Shaping a nanobody against a Chryseobacterium DUF3781 protein

How can a binder cover exposed hydrophobic side chains while also satisfying the charges and backbone groups among them? That is the problem at this site on a DUF3781 domain-containing protein from Chryseobacterium, where helices, strands and a loop form one surface.

Target sequence: MKKNSNTSPELIALTGKTKKEIISILGNKYSENPEGSMIYATRIFFTTKKMFIIFNDHDIVEIVYTE

Starting nanobody (VHH): QVQLVESGGGLVQPGGSLRLSCAASGFPFLFYTMNWVRQPPGKGLEWVSGISGLFGETTYADSVEGRFTIIRDNDKKMVYLQMTSLKTEDTAVYYCAKDKNPLESDPGNPDGLDSEGQGTQVTVSS

All structures and outcomes here are computed judgments of the interface, untested by experiment. Numbering runs sequentially along each chain, not by an antibody scheme.

At the start, binder Phe31 lies against the target's helices and binder Phe55 against its strands. Binder Leu103 reaches both, while several other binder residues surround Phe45 in the target's loop. Each trial changes the parent, meaning the best design so far.

What does p.Thr33Val/p.Ser52Leu do beside the target's loop?

Prediction: It gives a poorer predicted binder than the parent. Both original residues pack against target Phe45, whereas Val33 only grazes target Ile44 and Leu52 meets target Thr42 and Ile44. Binder Ser105 also loses its backbone hydrogen bond to Phe45, so the added hydrophobic surface seems not to repay a looser hold on the loop.

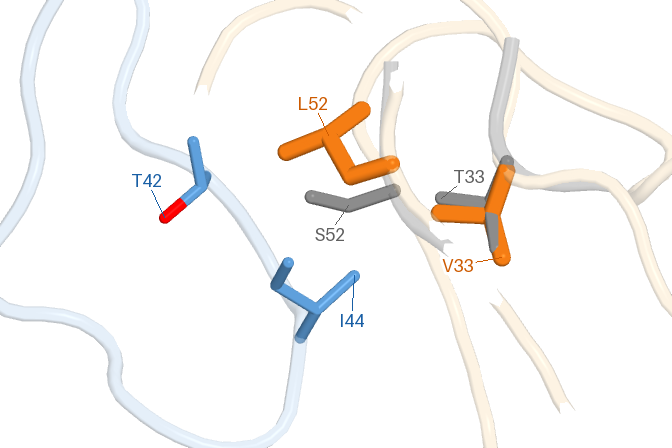
The p.Thr33Val/p.Ser52Leu changes, with old side chains gray, new ones orange, and target Thr42 and Ile44 blue. The close-ups each come from a single predicted structure, whose polar contacts are dashed; a bond that most other predictions lack is treated as absent in the text.

How does p.Pro107Trp fare?

Prediction: Predicted affinity is lower. Proline rests on target Phe45, but tryptophan finds no lasting partner. The pose shifts and binder Glu57 and Thr59 also leave Phe45, suggesting that the compact ring fits this loop better.

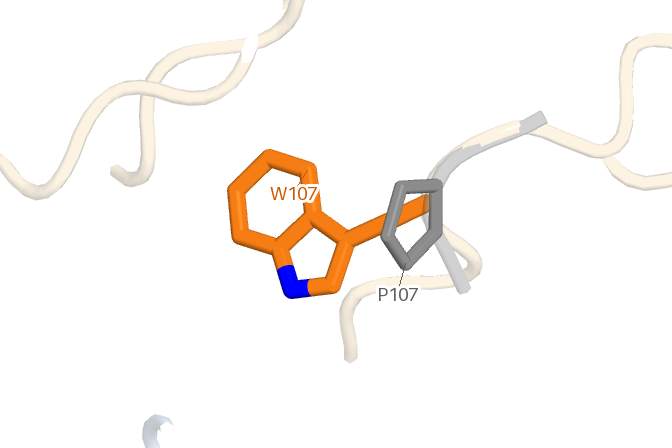
The p.Pro107Trp change, with no target residue near enough to draw.

What follows from adding a hydroxyl with p.Phe55Tyr?

Prediction: This is a poorer predicted binder. The ring keeps target Ile44, Lys49 and Thr66 but loses Thr47, and the salt bridge from binder Asp106 to target Arg43 disappears. The hydroxyl gains no hydrogen bond to the target in this parent, which may leave its polarity uncompensated.

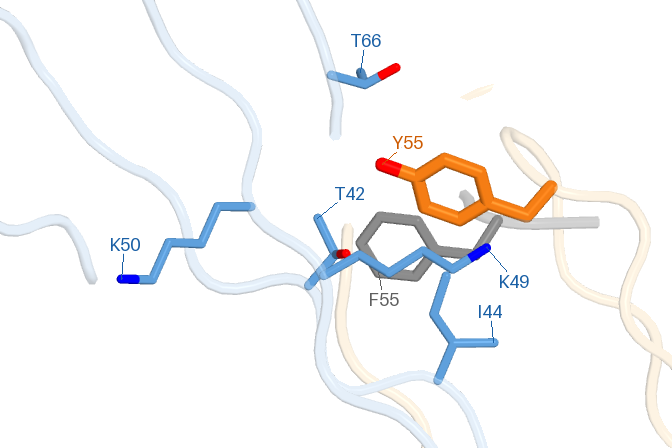
The p.Phe55Tyr change among target Thr42, Ile44, Lys49 and Thr66.

And p.Ser105Met?

Prediction: The change lowers predicted affinity. Ser105 pairs its backbone with those of target Arg43 and Phe45, while methionine holds no stable contact. Although those bonds belong to the main chain, a longer side chain probably prevents the close approach they need.

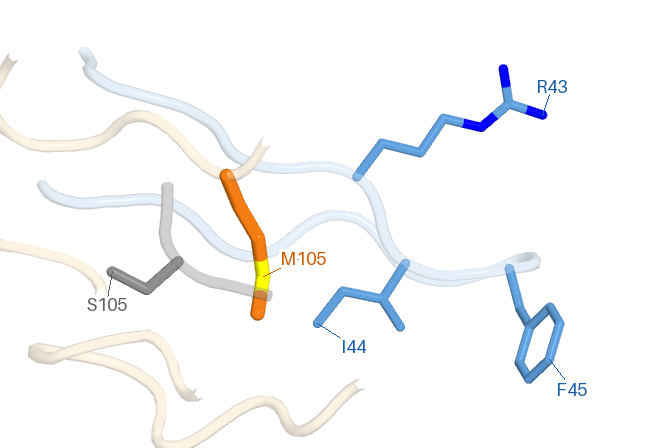
The p.Ser105Met change beside target Arg43, Ile44 and Phe45.

What comes of p.Thr58Ile/p.Glu104Trp?

Prediction: Predicted affinity is higher, and both changes enter the parent. Glu104 scarcely reaches the target, but Trp104 lies against target Arg43, whose flat, charged end suits an aromatic partner. Position 58 only brushes target Phe45 before and after, while binder Leu54 and Phe55 gain contact with target Glu10. Tryptophan makes the more visible difference, but neither change is tested alone.

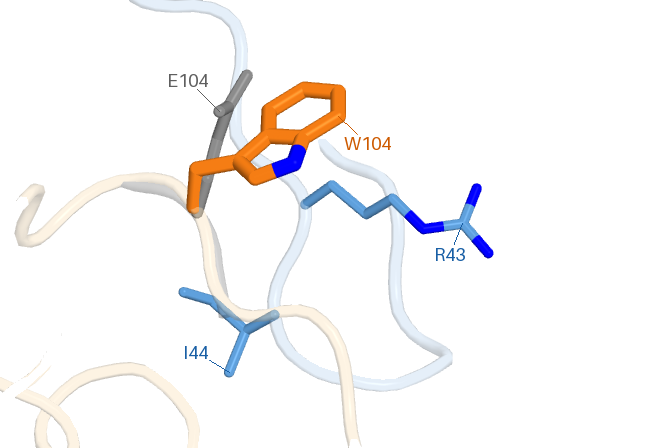
The p.Glu104Trp change beside target Arg43 and Ile44.

How does this parent respond to p.Gly53Ala/p.Phe55Trp?

Prediction: The result is a far poorer predicted binder. Ala53 lacks glycine's faint contact with target Glu10. Trp55 reaches target Lys50 and the Glu67 backbone, but gives up target Thr42, Thr66 and a backbone hydrogen bond to Glu10. The cause could be the larger ring, or a methyl group at position 53 that takes up room without offering a hydrogen bond.

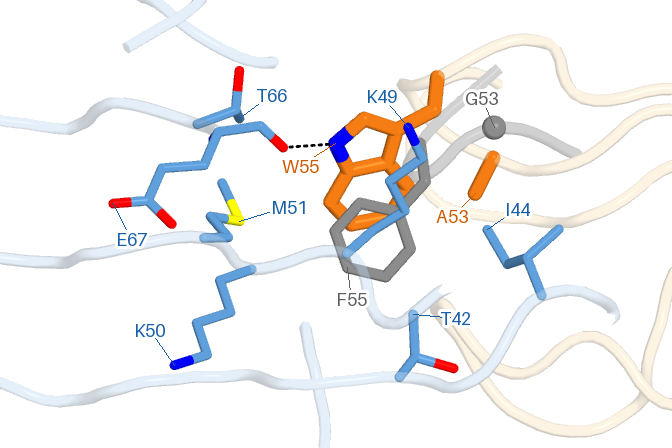
The p.Gly53Ala/p.Phe55Trp changes with target Thr42, Ile44, Lys49, Lys50, Thr66 and Glu67.

What about p.Gly53Ser?

Prediction: This is a better predicted binder and becomes the parent. Where glycine hardly meets target Glu10, serine packs against it and forms a hydrogen bond. A small hydroxyl donor suits a carboxylate, which plausibly outweighs the loss of binder Phe55's backbone bond to the same residue.

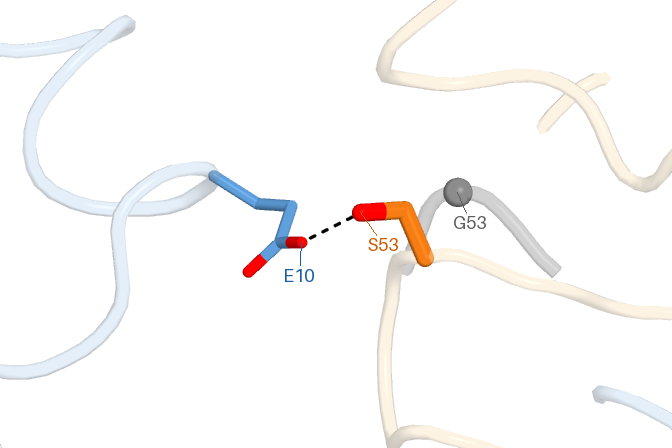
The p.Gly53Ser change next to target Glu10.

Where does p.Leu30Gln/p.Trp104Asp lead?

Prediction: Predicted affinity is much lower. Gln30 loses leucine's packing on target Glu10, and Asp104 loses tryptophan's on target Ala41 and Arg43, forming no salt bridge in return. The hydrogen bond from binder Ser53 goes too. Both changes remove nonpolar surface, and either could be responsible.

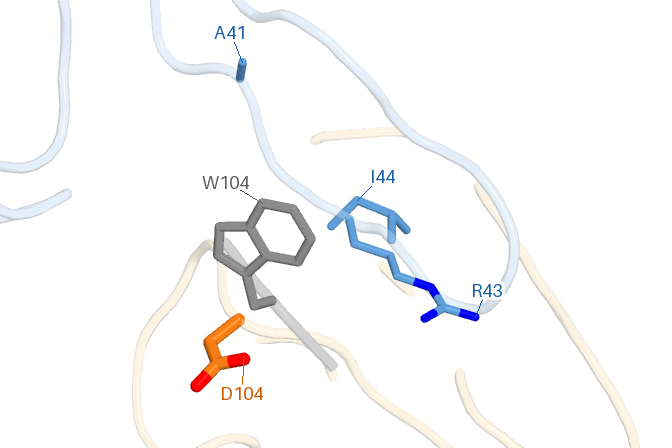
The p.Trp104Asp change near target Ala41, Arg43 and Ile44.

What is the effect of p.Leu54Trp?

Prediction: It makes a poorer predicted binder. Tryptophan keeps leucine's contact with target Met51 and adds target Glu10 and Ile44, but binder Ser53 no longer hydrogen-bonds to Glu10. The wider packing may come at the cost of a more useful polar contact.

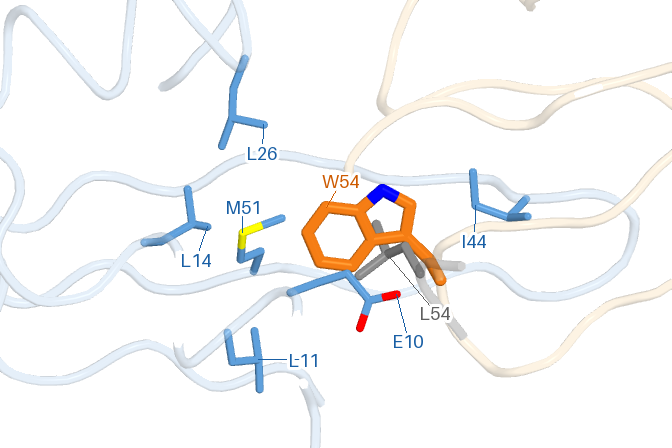
The p.Leu54Trp change among target Glu10, Ile44 and Met51.

How does p.Leu103Phe compare with the parent?

Prediction: Its predicted affinity is far lower. Like leucine, phenylalanine contacts target Leu26, Tyr40 and Thr42 and pairs with the Arg43 backbone, and it also reaches target Met51. The contacts do not explain the drop, though the rigid ring might fit with strain.

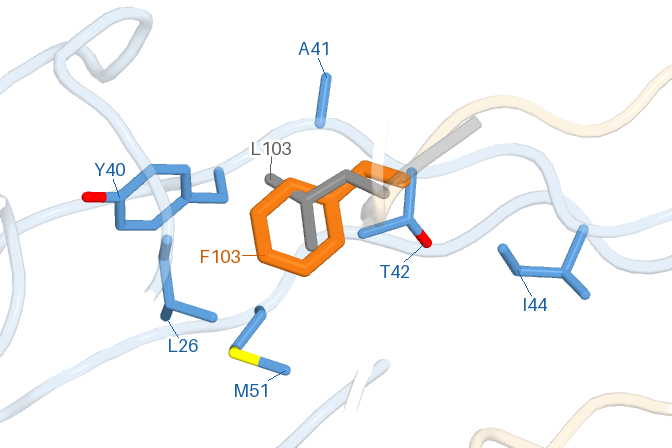
The p.Leu103Phe change among target Leu26, Tyr40, Thr42 and Met51.

What if p.Leu103Asp puts a charge there?

Prediction: The design is a much poorer predicted binder. No reliable pose emerges, so new contacts cannot be assigned. Burying a carboxylate in leucine's place, against target Leu26 and Tyr40, would probably be costly.

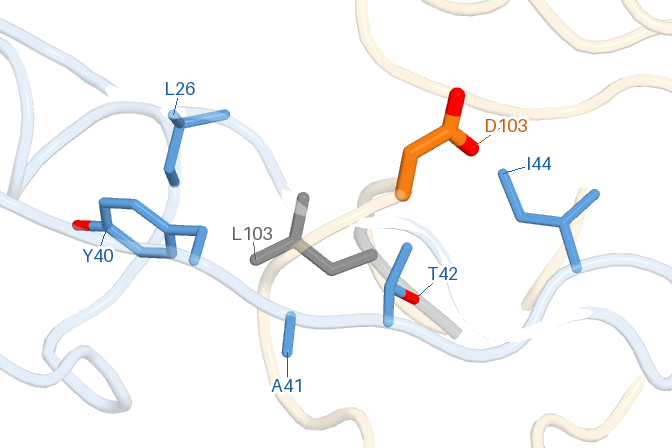
The p.Leu103Asp change with target Leu26, Tyr40 and Thr42.

What does p.Leu30Phe/p.Phe31Tyr do at the target's helices?

Prediction: Predicted affinity falls sharply. Phe30 extends from target Glu10 onto Pro9 and Ala13, while Tyr31 keeps target Leu14 and Ile25 but loses Glu10 and Leu26. A hydroxyl may sit badly on this largely nonpolar patch, although the two changes cannot be separated.

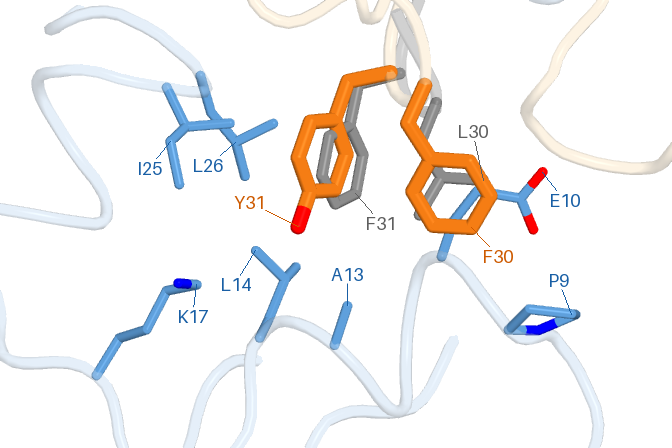
The p.Leu30Phe/p.Phe31Tyr changes with target Pro9, Glu10, Ala13, Leu14, Ile25 and Leu26.

And p.Phe31Leu/p.Leu54Asn?

Prediction: A far poorer predicted binder results. Leu31 touches target Glu10, Ala13 and Leu14 but no longer reaches Ile25 or Leu26. Asn54 leaves target Met51 and merely skims Ser8 and Glu10. Lost hydrophobic coverage at either position is a likely cause.

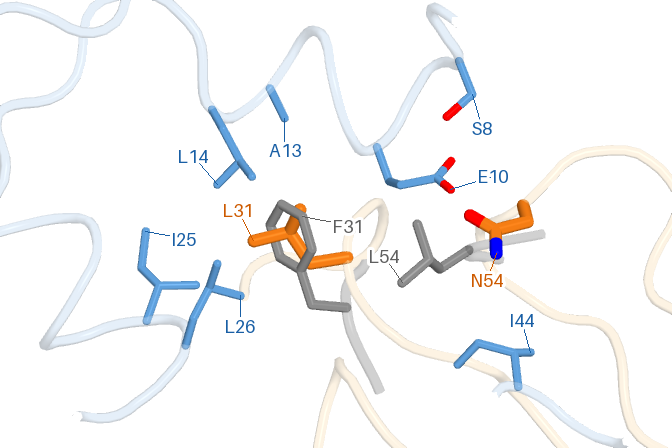
The p.Phe31Leu/p.Leu54Asn changes with target Ser8, Glu10, Ala13, Leu14, Ile25 and Leu26.

How does p.Leu30Met/p.Leu103Gly turn out?

Prediction: This too is a much poorer predicted binder. The design cannot be placed reliably on the target, so its contacts are unknown. In the parent, Leu30 lies against target Glu10, and Leu103 against target Leu26, Tyr40 and Thr42. Glycine removes the latter side chain and may loosen the backbone that pairs with target Arg43. That would agree with the other trials at position 103, but methionine could also contribute.

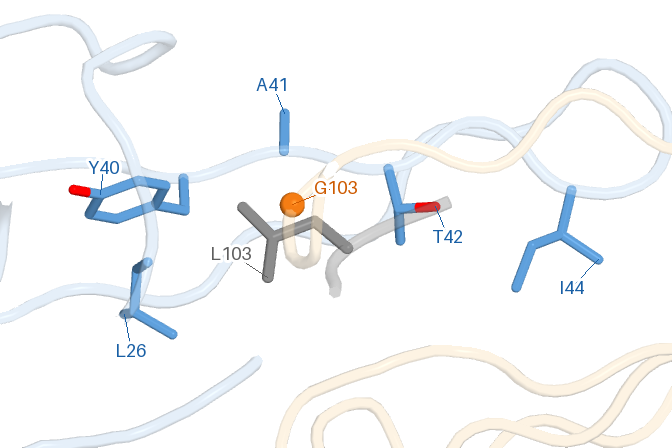
The p.Leu103Gly change with target Leu26, Tyr40 and Thr42.

What happens with p.Ser53Ala?

Prediction: Predicted affinity is much lower. Without the hydroxyl, the bond to target Glu10 is gone, and alanine only grazes target Thr42. The pose shifts, and binder Phe55 loses target Ile44 and Thr47. This single change supports the idea that serine helps set the binder's orientation.

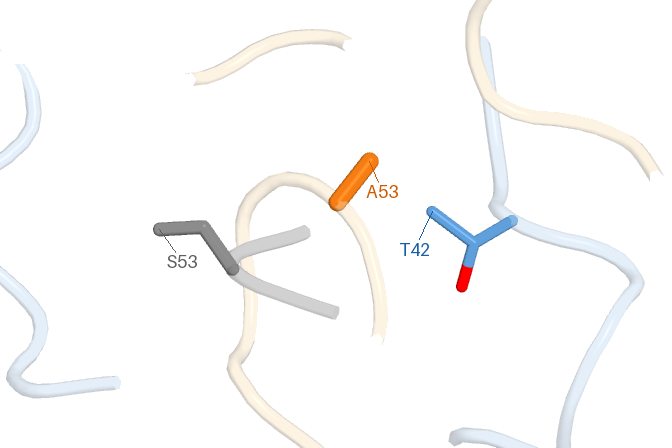
The p.Ser53Ala change near target Thr42.

What does p.Phe55Tyr do in the current parent?

Prediction: Predicted affinity is essentially unchanged, and the parent keeps phenylalanine. Both rings lie against target Thr42, Ile44, Thr47, Lys49 and Thr66, and tyrosine adds a hydrogen bond to Thr42. That partner, missing in the earlier trial of this change, may just offset the cost of drawing a hydroxyl out of water. The same change can thus fare differently in different parents.

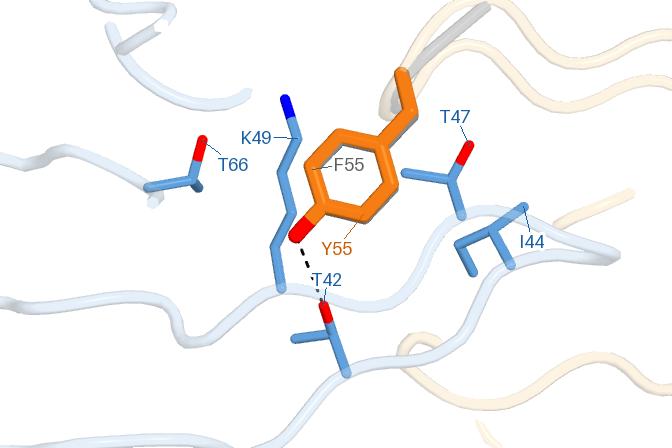
The p.Phe55Tyr change among target Thr42, Ile44, Thr47, Lys49 and Thr66.

And p.Phe55Arg at the same position?

Prediction: It yields a far poorer predicted binder. Arginine leaves the strand surface that phenylalanine covers and only brushes target Asn6. Binder Ser53 also loses target Glu10, and binder Leu54 loses target Met51. A flexible, positively charged side chain is probably ill suited to a patch that includes target Ile44 and the like-charged Lys49.

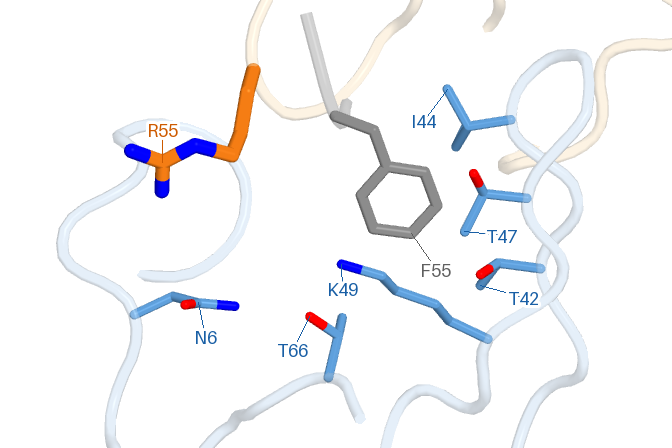
The p.Phe55Arg change with target Asn6, Thr42, Ile44, Thr47, Lys49 and Thr66.

The best design overall carries p.Gly53Ser/p.Thr58Ile/p.Glu104Trp. It is a far better predicted binder than the starting nanobody, although confidence in its modelled interface is only moderate.

Final nanobody: QVQLVESGGGLVQPGGSLRLSCAASGFPFLFYTMNWVRQPPGKGLEWVSGISSLFGEITYADSVEGRFTIIRDNDKKMVYLQMTSLKTEDTAVYYCAKDKNPLWSDPGNPDGLDSEGQGTQVTVSS

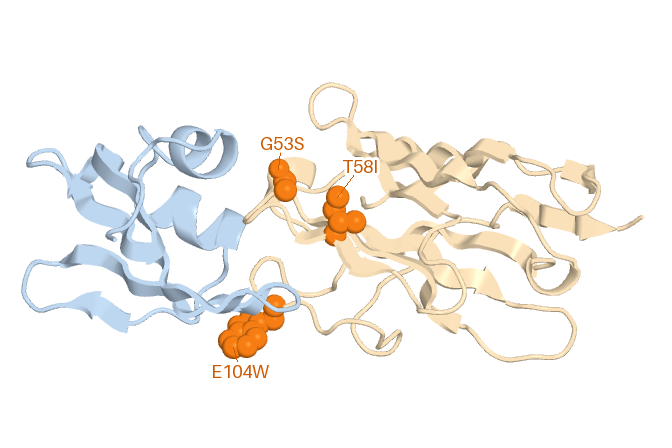
The whole final complex, with the target pale blue, the binder pale orange, and side chains that differ from the start as orange spheres.

What does this target want from a binder?

The predictions favor hydrophobic side chains of closely matched size at three binder positions: Phe31 on the target's helices, Phe55 on its strands, and Leu103 against target Leu26, Tyr40 and Thr42. Tyrosine is tolerated at position 55 where it finds a hydrogen bond. Binder Leu30 and Leu54 extend the coverage to target Glu10 and Met51, though the evidence at positions 30 and 31 comes only from paired changes.

Around these, the predictions favor a small hydroxyl donor at binder position 53 for target Glu10 and, less certainly, an aromatic ring at 104 against target Arg43. Compact binder residues, Ser105 and Pro107, suit the loop at target Phe45, with the backbones of binder Leu103 and Ser105 pairing with the target's. Binder Ile58 has no clear role.

The predictions disfavor a charge or an aromatic ring at binder position 103, arginine at 55, alanine at 53, and added bulk at 54, 105 or 107. Wider contact alone does not raise predicted affinity, particularly when it costs the hydrogen bond to target Glu10.